# Editing a minibinder against ribonuclease VapC

The target was ribonuclease VapC from Cyanophyceae.

Target sequence: MVIDTSAILAILGDEPEREDLIEKIESAKVRLIAAPTLLECEILLHARKGPLGRAELELFIYEAEFTVVPFDKAQVHFAFLAWEQYGQGQHPANLTWGDCMAYALAKSRGEPLLFKKAGFTQTDKLFVI

Starting binder: MEELLEKLKSVDPDDPEELREVLDLFEEVVPDERVADSPKYKVLKRHFKIFRKGGGDSYFRQILVEFARDFVKELMEEERRRQ

Structure prediction before any mutation:
Amino acid sequence: MVIDTSAILAILGDEPEREDLIEKIESAKVRLIAAPTLLECEILLHARKGPLGRAELELFIYEAEFTVVPFDKAQVHFAFLAWEQYGQGQHPANLTWGDCMAYALAKSRGEPLLFKKAGFTQTDKLFVI
Amino acid sequence: MEELLEKLKSVDPDDPEELREVLDLFEEVVPDERVADSPKYKVLKRHFKIFRKGGGDSYFRQILVEFARDFVKELMEEERRRQ
Repeated sequence: MVIDTSAILAILGDEPEREDLIEKIESAKVRLIAAPTLLECEILLHARKGPLGRAELELFIYEAEFTVVPFDKAQVHFAFLAWEQYGQGQHPANLTWGDCMAYALAKSRGEPLLFKKAGFTQTDKLFVI
Repeated sequence: MEELLEKLKSVDPDDPEELREVLDLFEEVVPDERVADSPKYKVLKRHFKIFRKGGGDSYFRQILVEFARDFVKELMEEERRRQ
């Protein structure tokens, strides 16, 4: 599975969906995060919690055994197609640039996407809150 | 605490012996009884434990050092405000 920013924020922010998201992570055989998704999480958690937010994120990535996947040209291709088809102003899914990065990794690896964001339910990705 | 802060500013996170020495100094200088209930300290101690067991990559160690440095700065600011 590939994890999206919205799922990480829900877990680390102790939102109501936290336990369901953790259960899905625990059941996953493969656990991936796109490097651009990690950067987006870094920025958002630092804005919310400062250095503590970044420290909690790094513990989460390490302890949940997520593999950070470098951004590559295959992901560029799938991110562009995701934006063209589902991007803001193109489709009700209204994916942002960051959404397209997580989607692209999931698509390129043939992995399901773990998210909380409603827009992804209007795509061809399977994991849902 | 000033010496600890300066070592945290200068330590190379990719020099595990230097980092271990700085963390040993951290645990010597920062009293557990004062910080034991701090949520930030609990997170920091988990980072220390992982590093001491040989876990984490370079990025993990960079975050550890940055977080430890900011934690010490906050303690020093708190002590200054109490005086």

Nothing here was measured: every structure and every effect on binding was computed.

## Helix 3 and its neighbors

The first trial, V43L/I50V/D70T, changed binder residues that rested on the target: Val43 on Leu52, Ala55 and Glu56, Ile50 on Tyr62, and Asp70 on Pro51. Predicted affinity fell sharply. Leu43 kept only target Glu56, Val50 still met Tyr62, and Thr70 grazed Pro51. Binder Tyr59 also lost its hydrogen bond to target Arg54, so the longer side chain at 43 may have disturbed the seating of both helices.

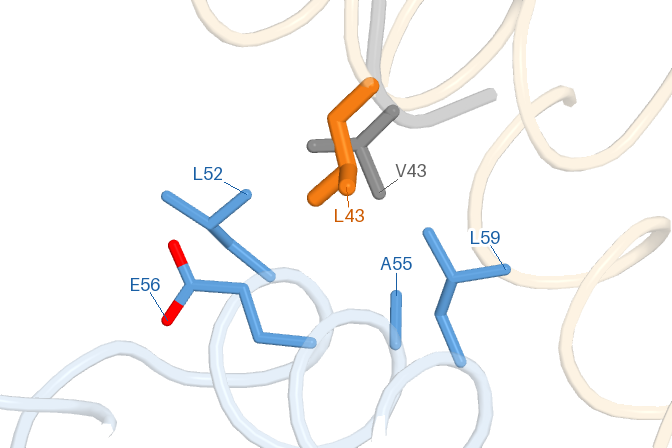
V43L beside target Leu52, Ala55, Glu56 and Leu59, with the old side chain gray, the new one orange and target residues blue. Throughout, dashed lines are the polar contacts of just the one model drawn; a bond that most other predictions lack is treated as absent in the text.

Next came D15N/K40A/H47M. Binder Asp15 had no steady contact, Lys40 lay against target Leu52, and His47 touched target Ala55, Glu58 and Leu59, hydrogen-bonding to the Ala55 backbone. Predicted affinity rose, and all three edits entered the baseline. Asn15 stayed off the interface, Ala40 just brushed Leu52, and Met47 packed on Ala55. Methionine may suit this greasy spot, but the sparser contacts did not explain the gain.

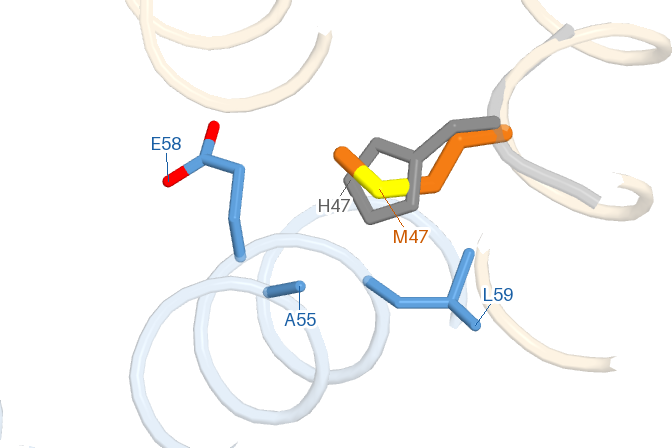
H47M with target Ala55, Glu58 and Leu59.

V43M/D57E/D70R revisited binder Val43 and Asp70 and lengthened Asp57, which sat near the like charge of target Glu58. The result was a large fall in predicted affinity. Met43 traded target Ala55 for Leu59, Glu57 still faced Glu58, and Arg70 lay on Pro51. Binder Glu66 lost its salt bridge to target Arg54, perhaps because the added bulk shifted the helices.

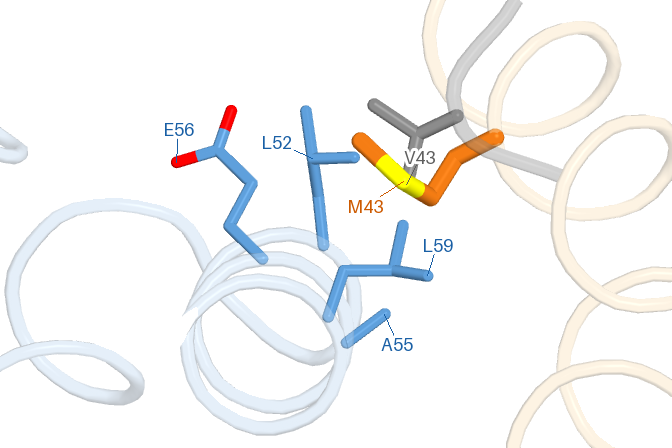
V43M with target Leu52, Ala55, Glu56 and Leu59.

## The middle of the interface

V43W/F60K/I63W replaced binder Val43 along with Phe60, which covered target Glu58 and Tyr62, and Ile63, which touched Arg54, Ala55 and Glu58. Predicted affinity plunged, and the binder could not be placed reliably. Two tryptophans probably overfilled the space around target Ala55.

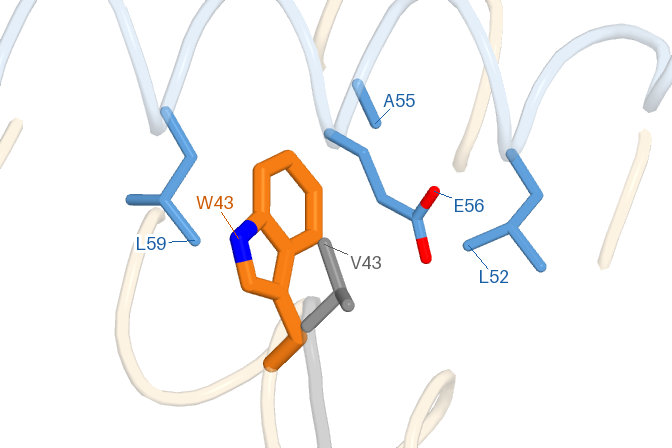
V43W, laid onto the baseline's pose, with target Leu52, Ala55, Glu56 and Leu59.

In R46Q/Y59F/F60L, binder Phe60 changed together with Arg46, which lay on target Leu59 and paired with Glu63, and Tyr59, which packed on target Glu42 and Glu58 and hydrogen-bonded to Glu42 and Arg54. Predicted affinity dropped steeply. Leu60 kept the old contacts, but Gln46 reduced the salt bridge to a hydrogen bond, and Phe59, lacking a hydroxyl, touched only Glu58. The weakened polar links were a likely cost.

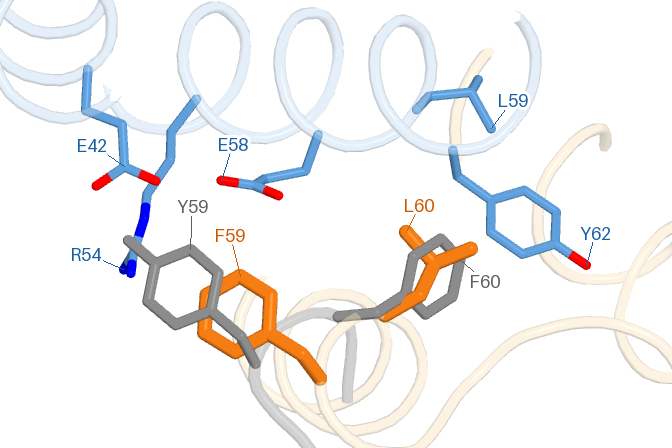
Y59F and F60L with target Glu42, Arg54, Glu58, Leu59 and Tyr62.

A40F/M47L/E66H altered binder Ala40, at the edge of target Leu52, Met47, on Ala55, and Glu66, the partner of Arg54. Predicted affinity ended far below the baseline. Phe40 spread over target Pro51, Leu52 and Ala55, and Leu47 moved to Leu59. However, His66 scarcely reached Arg54, and binder Tyr59 lost its bond to Glu42. The extra packing apparently could not repay those losses.

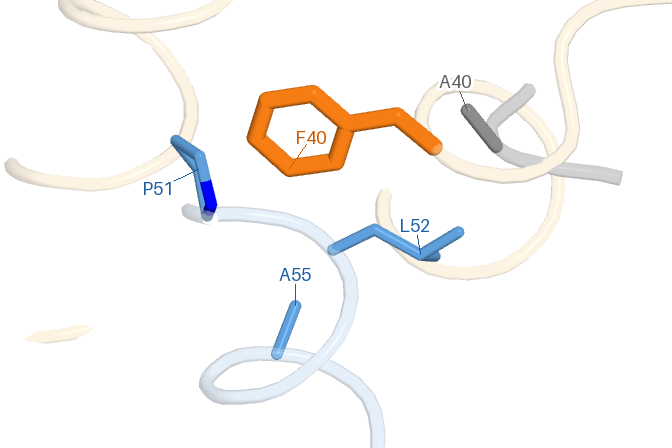
A40F with target Pro51, Leu52 and Ala55.

R46V/M47H/I50N changed the binder residues facing target Leu59 and Glu63, Ala55, and Tyr62, respectively. Predicted affinity collapsed, leaving no dependable pose. The starting design had tolerated His47, so suspicion fell on removing the charge at 46 and making 50 polar.

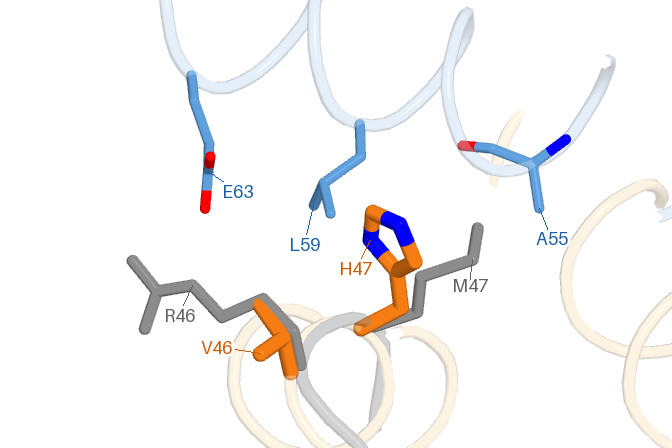
M47H and R46V, laid onto the baseline's pose, with target Ala55, Leu59 and Glu63.

D57E/F60V/E66Y edited binder Asp57 and Phe60, both beside target Glu58, and Glu66, opposite Arg54. Here too predicted affinity fell heavily, with no trustworthy placement. Tyrosine could not replace the salt bridge, and valine probably covered too little surface.

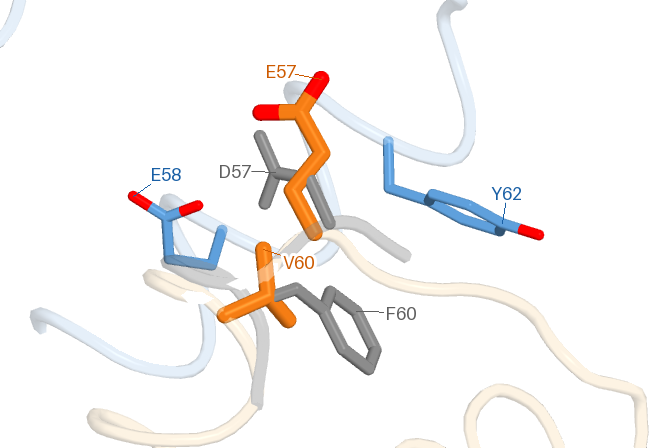
F60V and D57E with target Glu58 and Tyr62.

R46H/I50L/F60L swapped binder Arg46, the partner of target Glu63, and Ile50 and Phe60, both on Tyr62. Predicted affinity fell, though less severely. His46 hydrogen-bonded to Glu63, both leucines met Tyr62, and Leu60 also touched target Glu58 and Leu59. The loss may have reflected the missing salt bridge, or binder Val43 and Met47 slipping off Ala55.

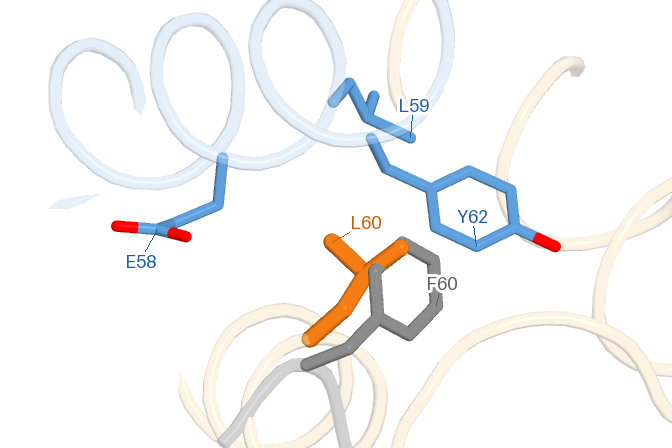
F60L with target Glu58, Leu59 and Tyr62.

## Helix 4 and the loop before it

I50V/F60Y/F67R changed the same binder pair on target Tyr62, plus Phe67, which covered Pro51, Leu52 and Ala55. A steep decline in predicted affinity followed. Val50 held Tyr62, but Tyr60 left it for target Leu59, and Arg67 lost Leu52. A charged group probably suited that nonpolar patch poorly.

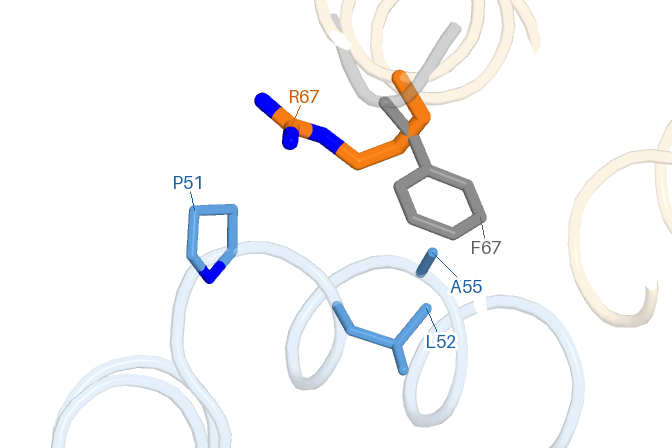
F67R with target Pro51, Leu52 and Ala55.

I50L/G56R/Y59N involved binder Ile50, on target Tyr62, Gly56, at its fringe, and Tyr59, bonded to Glu42 and Arg54. Predicted affinity went down. Leu50 only skimmed target Leu59 and Glu63, Arg56 hardly met Tyr62, and Asn59 barely reached Glu42 and Glu58. Asparagine was presumably too short to make the tyrosine's bonds.

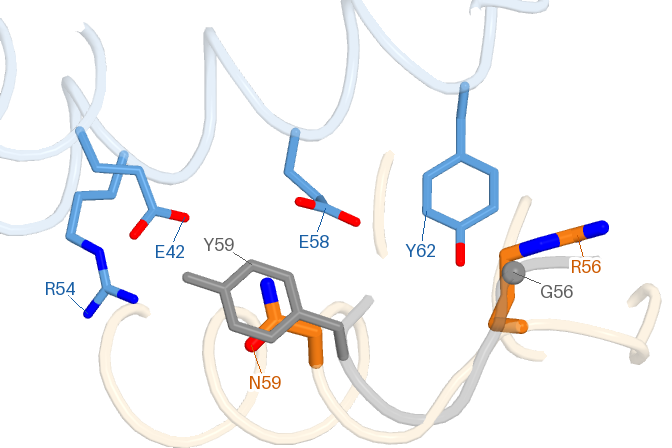
Y59N and G56R with target Glu42, Arg54, Glu58 and Tyr62.

G55R/F60D/F67L replaced binder Gly55, which grazed target Tyr62, Phe60, on Glu58 and Tyr62, and Phe67, on the Pro51 patch. Predicted affinity sank a long way. Arg55 packed on Tyr62 and Leu67 kept Pro51 and Leu52, but Asp60 gave up its packing and set a negative charge beside Glu58, the likeliest problem.

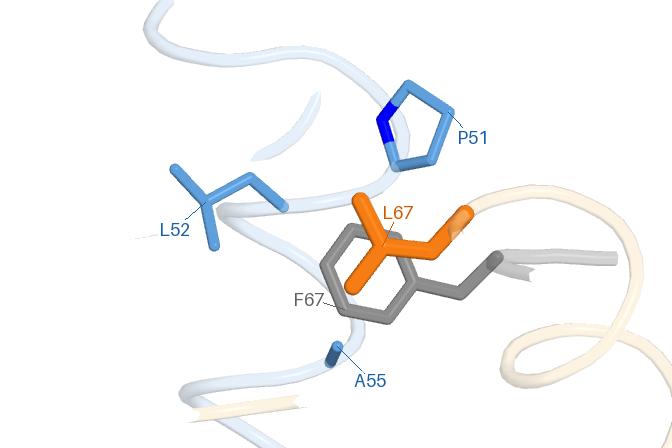
F67L with target Pro51, Leu52 and Ala55.

A40G/I50L/Y59F altered binder Ala40, near target Leu52, Ile50, on Tyr62, and the hydrogen-bonding Tyr59. The fall in predicted affinity was large. Packing was essentially preserved, but Phe59 could not bond to target Glu42 or Arg54. That pointed to the hydroxyl, although glycine may also have loosened helix 3.

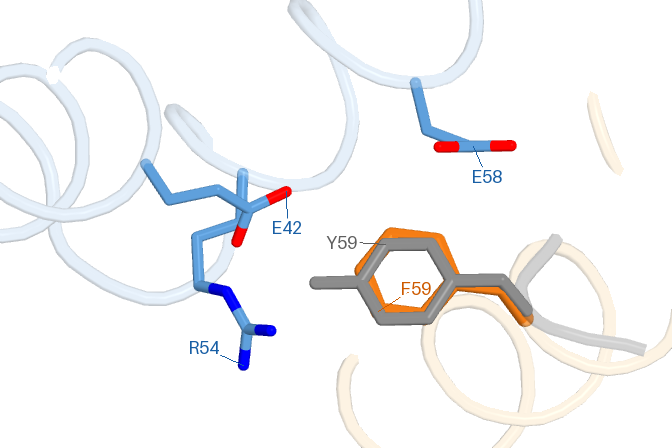
Y59F with target Glu42, Arg54 and Glu58.

F60R/I63T/D70Y ran along binder helix 4, from Phe60 on target Glu58 and Tyr62, through Ile63 on Arg54, Ala55 and Glu58, to Asp70 on Pro51. Predicted affinity dropped markedly. Arg60 gained a salt bridge to Glu58 and Tyr70 lay on Pro51, but Thr63 barely reached Arg54 and Ala55. The new charge pair seemingly could not offset looser central packing.

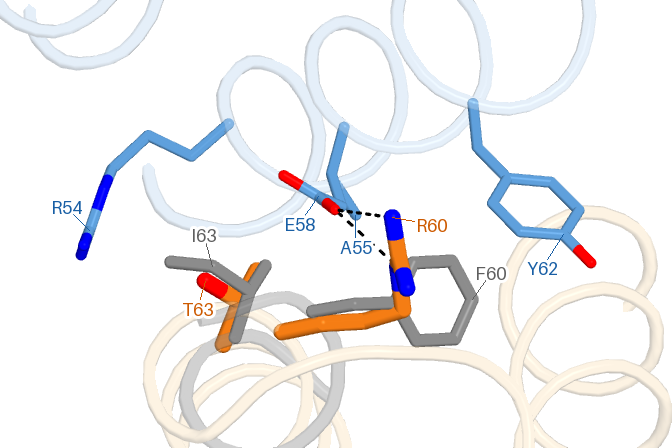
F60R and I63T with target Arg54, Ala55, Glu58 and Tyr62.

## Around target Pro51 and Ala55

V43R/I63W/F67Y changed three binder residues that converged on target Ala55. Predicted affinity plummeted, and no convincing complex formed. All three replacements were larger, so crowding was plausible.

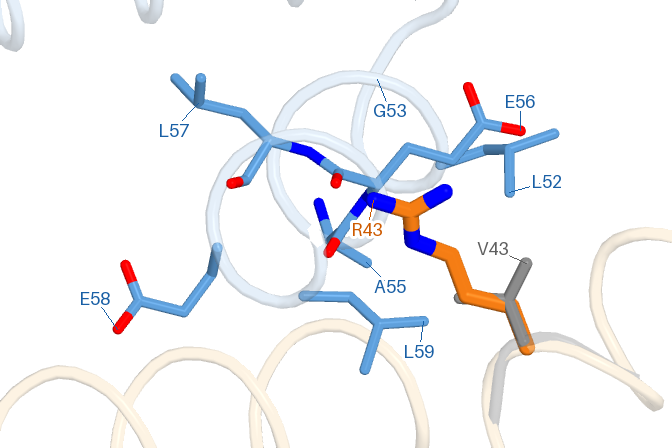
V43R, laid onto the baseline's pose, with target Leu52 through Leu59, including Ala55 and Glu56.

I50E/F60Y/D70R edited binder Ile50 and Phe60, on target Tyr62, and Asp70, on Pro51. Predicted affinity fell drastically, and the pose was uncertain. Glu50 may have been unwelcome so near the acidic target Glu63.

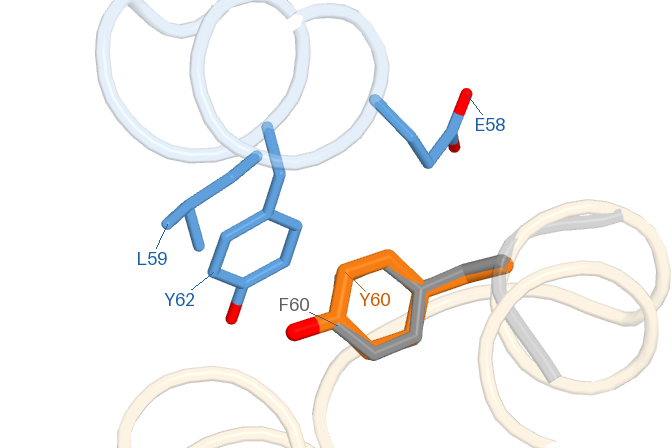
F60Y, laid onto the baseline's pose, with target Glu58, Leu59 and Tyr62.

F67L/D70S/E78L changed binder Phe67, on target Pro51, Leu52 and Ala55, Asp70, on Pro51, and Glu78, which had no steady contact. Predicted affinity rose, and these edits were kept. Leu67 and Ser70 preserved the old contacts, Leu78 stayed clear, and binder Val43 and Met47 shifted onto target Leu59. Smaller side chains may have let the helices settle, though no edit was isolated; F67L had also appeared in a large fall alongside G55R/F60D.

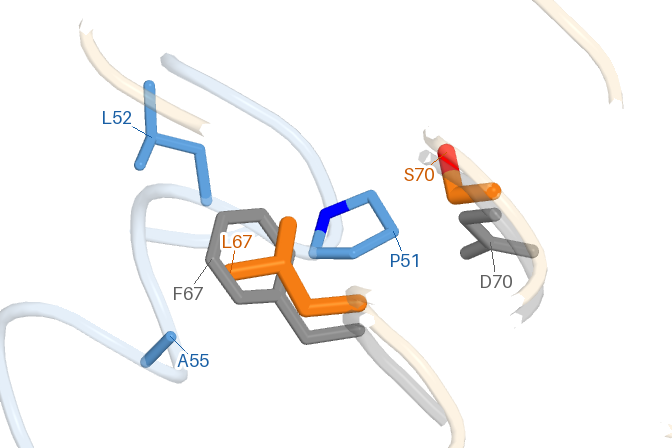
F67L and D70S with target Pro51, Leu52 and Ala55.

## What the target wants

The best design carried D15N/K40A/H47M/F67L/D70S/E78L, with a confidently modelled interface and predicted affinity far above the start.

Final binder: MEELLEKLKSVDPDNPEELREVLDLFEEVVPDERVADSPAYKVLKRMFKIFRKGGGDSYFRQILVELARSFVKELMELERRRQ

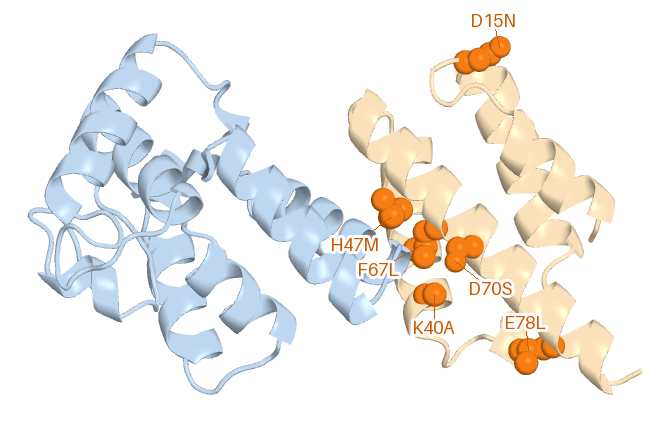
The final complex, target pale blue and binder pale orange, with side chains that differ from the start as orange spheres.

Because edits always came in threes, the preferences at single positions remain inferences. The predictions favor moderately sized nonpolar side chains along the target's Pro51, Leu52, Ala55 and Leu59, supplied by binder Val43, Met47, Ile63 and Leu67, with small residues at 40 and 70. Binder Ile50 covers target Tyr62, and Phe60 covers Glu58 and Leu59.

They also favor keeping three polar anchors: binder Arg46 to target Glu63, binder Glu66 to target Arg54, and the binder Tyr59 hydroxyl to target Glu42 and Arg54. They argue against extra bulk at binder positions 43 and 63, charges at 50, 60 or 67, and trading a polar anchor for more packing.